Nanobody designs against a Mammaliicoccus thioredoxin family protein

Target, a thioredoxin family protein from Mammaliicoccus: MTKNLLFGSPTCQPCKALKEKLVDLGYEFEYVDCAETPDMAAKYGVMSTPTLIKVDENGATIKRVTGQGAAFAMAQEDK

Starting nanobody, numbered sequentially along the chain: QVQLVESGGGLAQAGGSLRLSCAASGRTLSDYIVAWFRQPPGKEREFVAAGLWILGRTYYADSVKGRFTISRDNAKNTVYLQMNSLKPEDTAVYYCAARDYSYFGGSEEDTYWGQGTQVTVSS

Backbone model:
């Protein structure tokens, strides 16, 4: 019902590192490339990457954090 | 470098209206995602509205849809937030932020923030 959106971009080294860590953690997420879909970034007010957002079934934000460290911490608590 | 200055905040009655302005200097905002955030007292900063005008798109948080409208005036390099049907829950410091959408990197240093303008809505 809920899902996790990881906002990143091709030029974002912290995003690559975070993505690998979340995979290793077994954390389920959908990767959103802000360069390919700037409308998704605007929709959720993503002003920097990485940003991790948990959304409900209607796409409404339940929780969000920005930055590699905060996002990994959020994922650990959520796992 | 972009500088953003918010204005137009103040005291309003419930049901009233205010219009906030976000004036930019340094560079034009036409290539930017421009967003309004707000920080209610004792709470985290939250997303309010965003404009992606290269695509002709605007977006709103559910709590403000139908009441707030984001718009821009390119000649003045200014983005507005028209706030109608104000509620006490809208009380917050409102910030505008801008990011060049063609350089989505991983650093908050590529995002410009204003200093904020206080909005207080009394019942």
């Amino acid at each position: 019902m809920t899902k996790n959106l990881l906002f990143g971009s091709p030029t974002c080294q912290p995003c690559k590192a975070l993505k690998e860590k979340l995979v290793d953690l077994g954390y389920e997420f959908e990767y959103v490339d802000c360069a390919e879909t700037p409308d998704m970034a605007a929709k959720y007010g993503v002003m920097s990457t990485p940003t991790l957002i948990k959304v409900d079934e209607n796409g409404a934000t339940i929780k969000r954090v920005t930055g590699q460290g905060a996002a990994f911490a959020m994922a650990q608590e959520d796992k | 470098q972009v500088q953003l200055v918010e204005s137009g905040g103040g005291l309003a009655q419930a049901g009233g209206s205010l219009r906030l302005s976000c004036a930019a200097s340094g560079r034009t905002l036409s290539d930017y995602i421009v967003a309004w955030f707000r920080q209610p007292p004792g709470k985290e900063r939250e997303f309010v509205a965003a404009g992606l005008w290269i695509l002709g798109r605007t977006y709103y948080a559910d709590s403000v849809k139908g009441r707030f409208t984001i718009s821009r005036d390119n000649a003045k390099n200014t983005v507005y937030l028209q706030m109608n049907s104000l509620k006490p829950e809208d009380t917050a410091v409102y910030y505008c932020a801008a990011r060049d959408y063609s350089y989505f990197g991983g650093s908050e240093e590529d995002t410009y923030w204003g200093q904020g303008t206080q909005v207080t809505v009394s019942s």

All structures and binding effects here, however plausible, were computed rather than measured.

Design 1. Gly105Thr replaced a CDR3 glycine whose backbone hydrogen-bonded to target Thr49. In this variant, predicted recognition of the target was essentially intact, and the starting design remained the reference. Threonine lost the bond and only grazed target Ser9, Thr11 and Cys12, so the bond seemed dispensable.

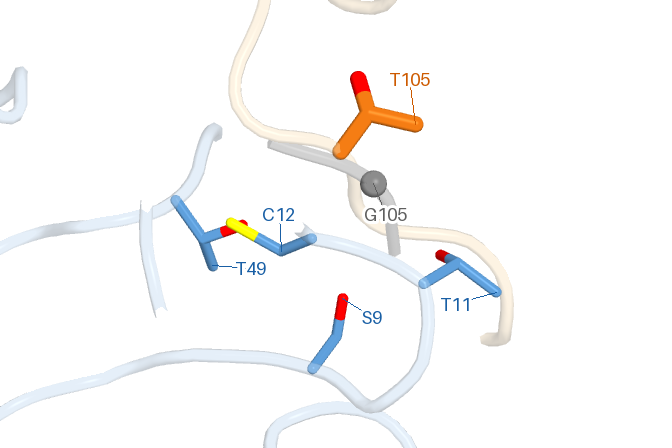
Gly105Thr near target Ser9, Thr11, Cys12 and Thr49, with the old side chain gray, the new one orange and target residues blue. Dashes in these pictures mark polar contacts in a single prediction; only those that persist from model to model count as bonds in the text.

Design 2. Leu55Lys, Tyr59Ser and Thr111Met came together. In CDR2, Leu55 had brushed target Asp39, while Tyr59 lay against Asp39, Ala42 and Lys43. In CDR3, Thr111 had touched target Met47 and hydrogen-bonded to its backbone. With these replacements, the binder was expected to bind far less avidly. No reliable complex emerged, leaving the cause unresolved.

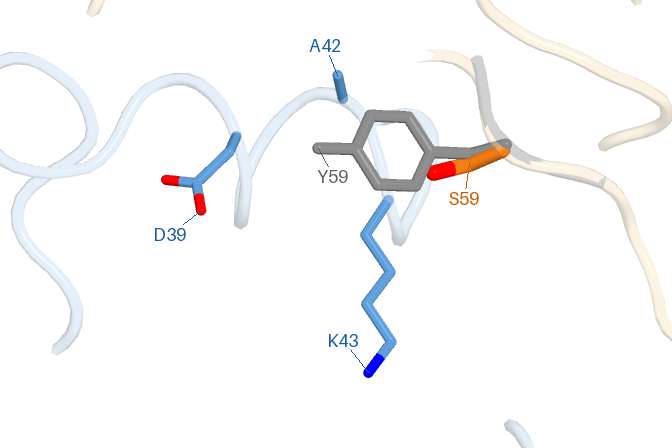
Tyr59Ser, laid onto the reference pose, beside target Asp39, Ala42 and Lys43.

Design 3. Tyr59Gly removed the same ring, alongside Arg99Lys and Gly106Thr in CDR3. Arg99 had rested on target Met47 and bonded to its backbone, and Gly106 had skimmed target Cys12 and Thr49. On this prediction, the trio would make binding little different. Gly59 made scant contact and Lys99 kept only the packing, but Thr106 gained a backbone hydrogen bond to target Thr11. Gains may have offset losses.

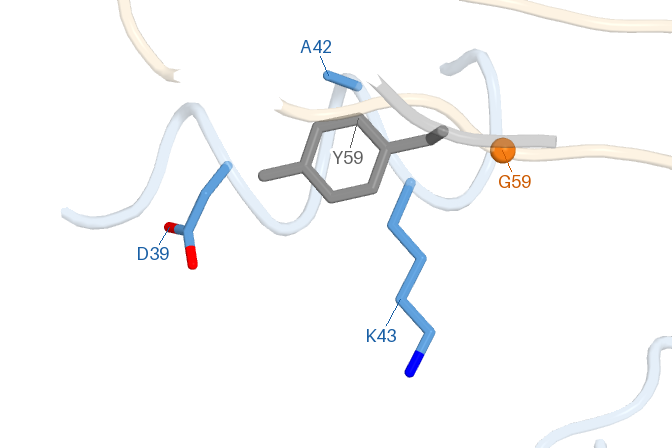
Tyr59Gly beside target Asp39, Ala42 and Lys43.

Design 4. Ile33His changed a CDR1 residue seated on target Ala41 and Ala42. It came with Gly106Glu, at that lightly engaged glycine, and Ser107Arg, where serine had no lasting contact. The modelled binder held the target less firmly. Glu106 reached target Pro14 and bonded to the Gln13 backbone, Arg107 stayed free, and His33 kept only Ala42. A polar ring may have suited the alanines poorly, though it was not tested alone.

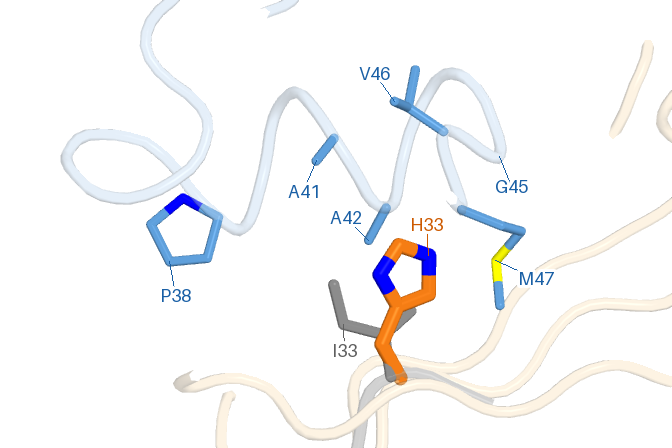
Ile33His near target Ala41, Ala42 and Met47.

Design 5. Arg99Trp, Gly105Tyr and Thr111Ala altered the three CDR3 residues that hydrogen-bonded to target Met47 or Thr49. Predicted recognition was much poorer, with no dependable binding pose. Two large rings might have crowded the loop, but no single replacement could be blamed.

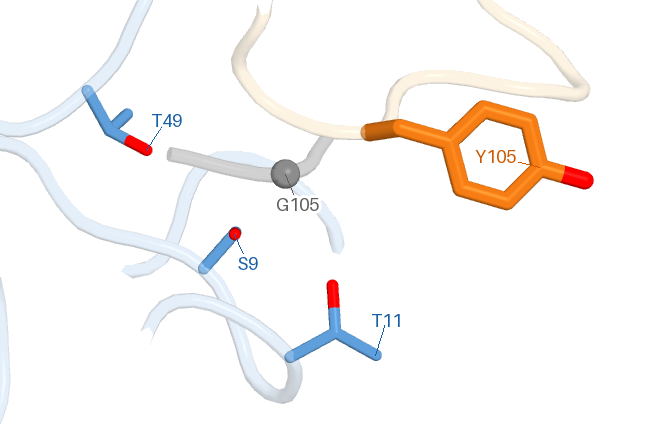
Gly105Tyr near target Ser9, Thr11 and Thr49.

Design 6. Gly106Ser added a small side chain where glycine had skimmed target Cys12 and Thr49. The prediction was that the binder may well bind just as before. Ser106 settled against target Pro14, and binder Arg57 formed a salt bridge with target Asp39, apparently without net benefit.

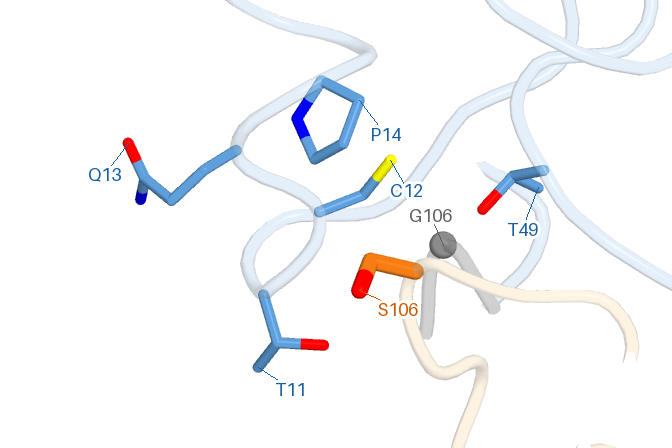
Gly106Ser near target Cys12, Pro14 and Thr49.

Design 7. Arg99Pro replaced the arginine that both packed against and bonded to target Met47. On this prediction, it would make binding weaker. Proline kept the packing but not the bond. Its ring restricts the backbone and may have distorted the base of CDR3.

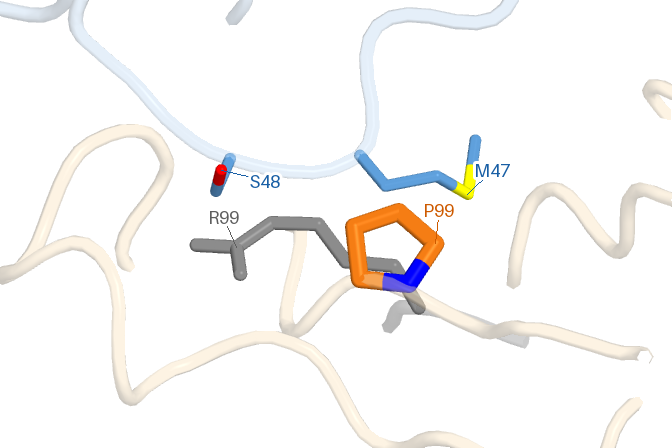
Arg99Pro beside target Met47 and Ser48.

Design 8. Ala50Pro and Leu52His changed two CDR2 residues that met target Ala42, with Leu52 also covering Pro38 and Asp39. In the model, the binder held the target far less firmly and found no convincing pose. Proline could have disrupted the strand, or histidine a largely nonpolar contact.

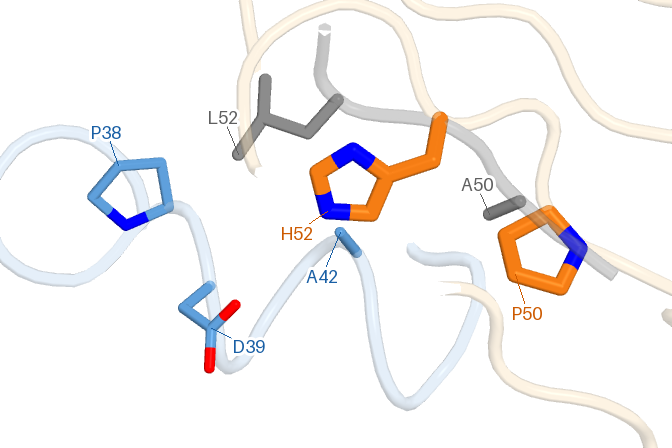
Leu52His and Ala50Pro near target Pro38, Asp39 and Ala42.

Design 9. Ile33Thr shrank the side chain on target Ala41 and Ala42, while Ala97Met enlarged a CDR3 residue that just reached target Met47. Computed recognition was much poorer. The complex was too uncertain to show whether lost nonpolar surface or added bulk mattered more.

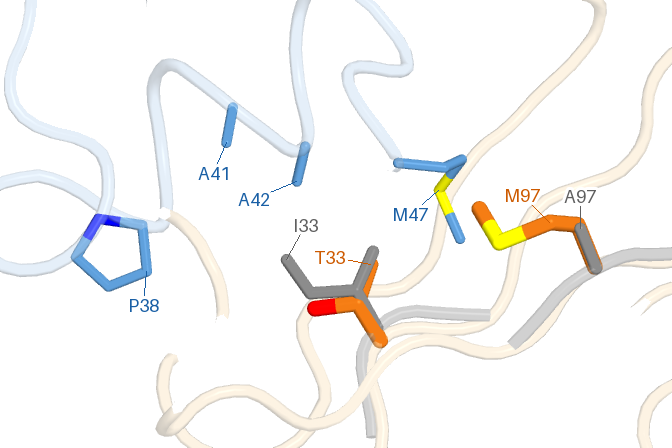
Ile33Thr and Ala97Met, laid onto the reference pose, near target Ala41, Ala42 and Met47.

Design 10. Arg99Leu put a hydrocarbon side chain in place of the arginine bonded to target Met47. The binder was expected to bind about as avidly as before. Leucine still lay against Met47, suggesting that packing could suffice here and that proline's cost involved more than the lost bond.

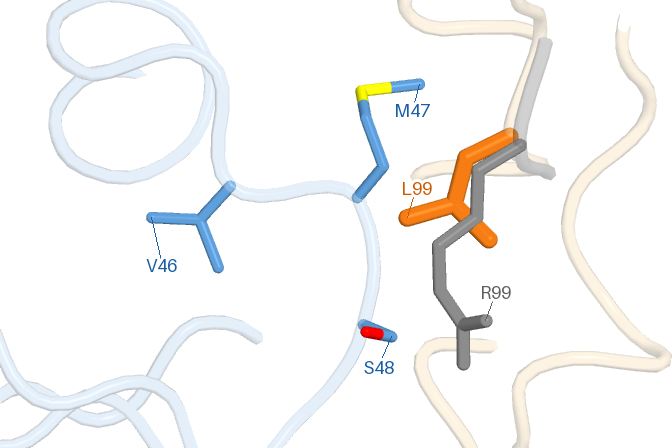
Arg99Leu beside target Val46, Met47 and Ser48.

Design 11. Leu55Arg, Ser102Asn and Thr111Val were combined. Leu55 had brushed target Asp39, Ser102 in CDR3 had no stable partner, and Thr111 had touched and bonded to target Met47. On this prediction, they would make binding stronger, and this design became the reference. Arg55 lay against target Pro38 and formed a salt bridge with Asp39, which also gained a hydrogen bond from binder Tyr59. Val111 kept the Met47 packing, and Asn102 stayed unengaged. Charge pairing and a nonpolar partner for methionine were both plausible contributors, but neither was isolated.

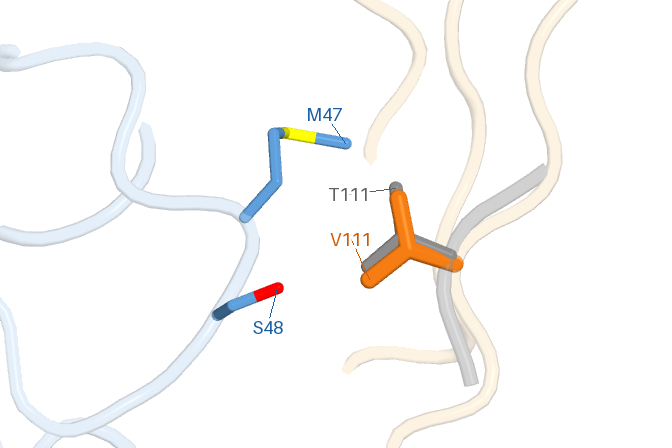
Thr111Val beside target Met47 and Ser48.

Design 12. Leu52Ile reshaped a side chain that still touched target Pro38 and Asp39 but had lost Ala42 in the new reference. The modelled binder held the target more firmly, and the replacement was carried forward. Isoleucine reached all three residues. Branching nearer the backbone probably fitted this helix better.

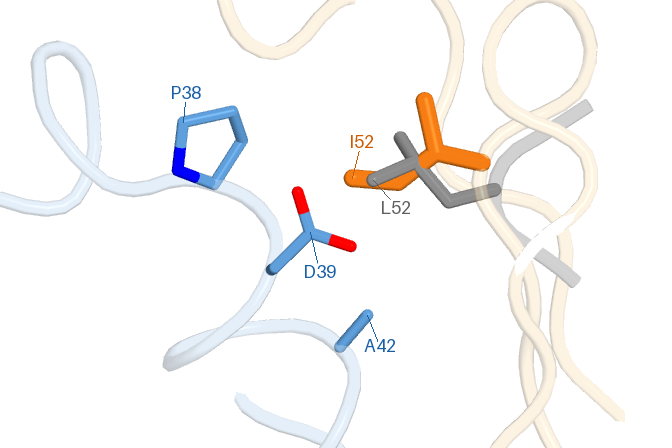
Leu52Ile against target Pro38, Asp39 and Ala42.

Design 13. Arg99Val was paired with Gly105Thr. Arg99 still packed and bonded at target Met47, while Gly105 now only grazed target Ser9, Thr11, Cys12 and Thr49. Predicted recognition was better, and both replacements joined the reference. Val99 rested on Met47, binder Ala35 regained contact with it, and Thr105 touched the target only lightly. Because Gly105Thr alone had been neutral, a compact valine beside the methionine was the likelier cause, although that earlier test used a different reference.

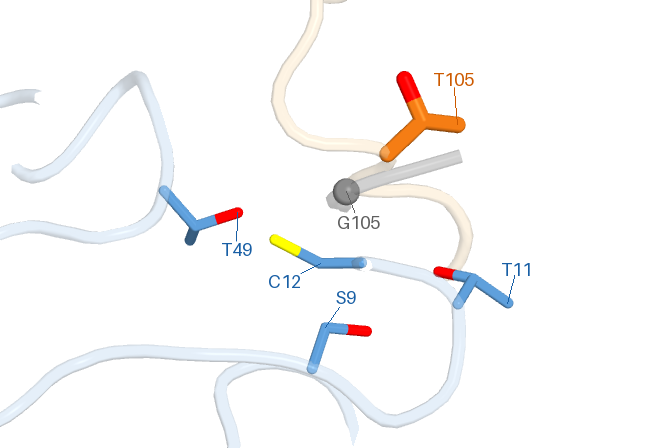
Gly105Thr near target Ser9, Thr11, Cys12 and Thr49.

Design 14. Ile33Phe placed an aromatic ring where isoleucine met target Ala41 and Ala42. The binder was predicted to bind far less avidly. Phenylalanine reached further, to target Gly45 and Met47, but binder Ala35 lost Met47 and binder Phe104 lost its backbone bond to target Thr11. The ring seemed to win its extra contacts by unsettling others.

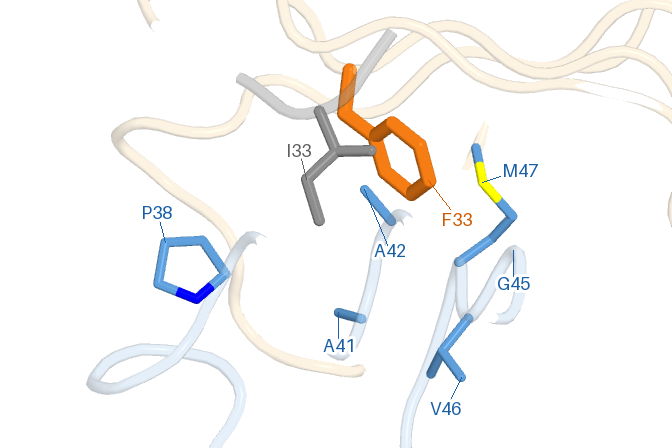
Ile33Phe near target Ala41, Ala42, Gly45 and Met47.

Design 15. Tyr59Leu, Phe104Val and Gly106Gln came together. Tyr59 had bonded to target Asp39 and covered Ala42 and Lys43, while Gly106 made only glancing contacts. In CDR3, Phe104 had packed against target Cys34, Met47, Ser48 and Thr49, its backbone bonded to Thr11 and Cys12. On this prediction, binding would be much weaker. No trustworthy pose remained, perhaps because two aromatic contacts went at once.

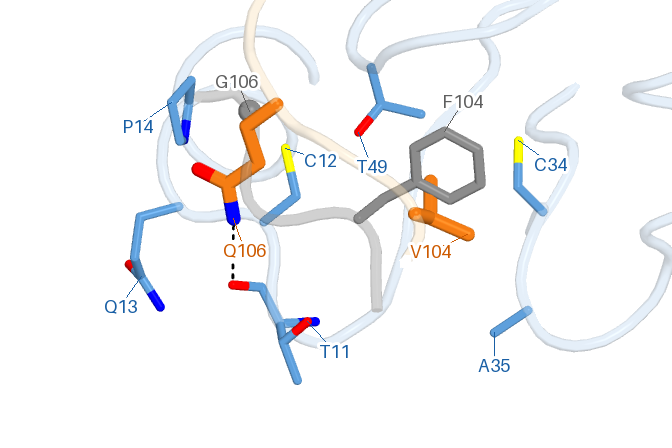
Phe104Val and Gly106Gln near target Thr11, Cys12, Cys34 and Thr49.

Design 16. Tyr103Asn replaced a CDR3 ring that only brushed target Thr11. In the model, the binder held the target about as firmly, and the reference stood. Asparagine found no steady partner and some other contacts shifted, suggesting that the tyrosine had contributed little.

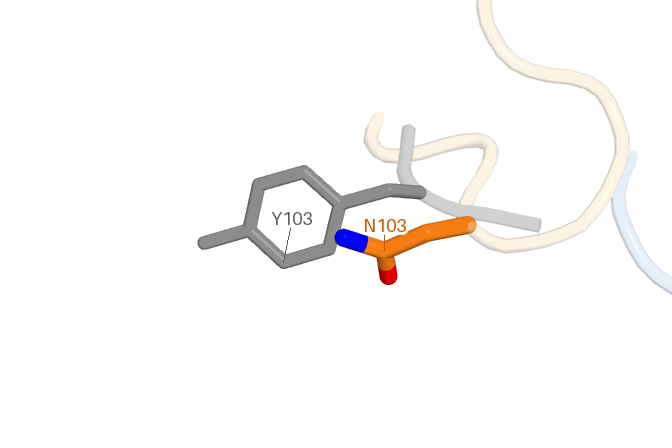
Tyr103Asn, with the old binder laid onto the new pose and no target residue close enough to draw.

Design 17. Ala35Ser added a hydroxyl to the binder's CDR1 alanine that touched target Met47. Predicted recognition was much poorer. Serine still met the methionine, so the contacts did not explain the drop. Burying a hydroxyl beside a nonpolar side chain may have been costly.

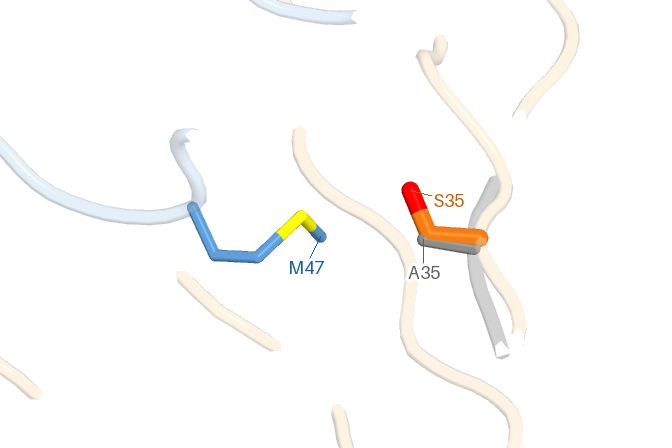
Ala35Ser beside target Met47.

Design 18. Val99Ser and Phe104Gln made two nonpolar residues polar. Both had touched target Met47, and Phe104 also covered Cys34, Ser48 and Thr49. The binder was expected to bind far less avidly. The new side chains bonded to the backbone of target Met47 and Thr49, respectively, but Gln104 lost Cys34, Met47 and Ser48. Hydrogen bonds apparently could not repay the lost nonpolar packing, though the two replacements were not separated.

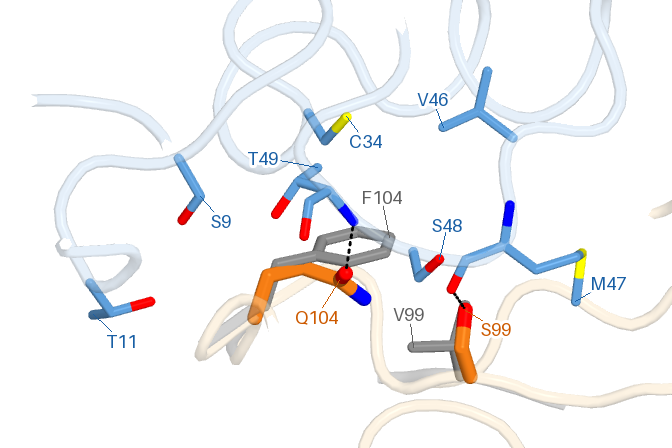
Phe104Gln and Val99Ser near target Cys34, Met47, Ser48 and Thr49.

The best overall was design 13, predicted to bind far better than the starting nanobody, with a confidently modelled interface. It carried Leu52Ile, Leu55Arg, Arg99Val, Ser102Asn, Gly105Thr and Thr111Val.

Final sequence: QVQLVESGGGLAQAGGSLRLSCAASGRTLSDYIVAWFRQPPGKEREFVAAGIWIRGRTYYADSVKGRFTISRDNAKNTVYLQMNSLKPEDTAVYYCAAVDYNYFTGSEEDVYWGQGTQVTVSS

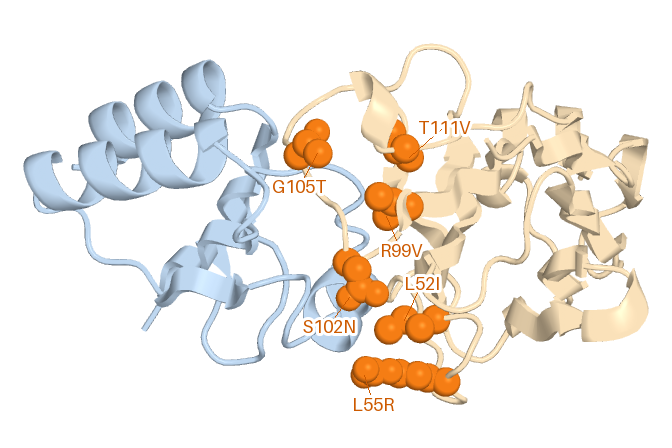
The whole final complex, with the target pale blue, the binder pale orange and side chains that differ from the start as orange spheres.

The predictions favored a compact, nonpolar surround for target Met47, supplied by binder Ala35, Val99 and Val111 together with framework Phe37. Side-chain hydrogen bonds to the Met47 backbone were dispensable. Along the target helix from Pro38 to Lys43, they favored branched hydrocarbons at binder positions 33 and 52, beside a small Ala50. The best design also met target Asp39 with a positive Arg55 and the hydroxyl of Tyr59, although neither was tested alone. Binder Phe104 appeared worth keeping, with its ring against target Cys34 and Met47 to Thr49 and its backbone bonded to Thr11 and Cys12. Binder positions 103, 105 and 106 tolerated modest polar side chains.

The clearest things to avoid were phenylalanine at binder position 33, serine at 35 and proline at 99, each unfavorable on its own. Combinations that replaced Phe104 also fared badly. Extra contacts or hydrogen bonds brought no predicted gain when they came at the expense of well-fitted nonpolar packing.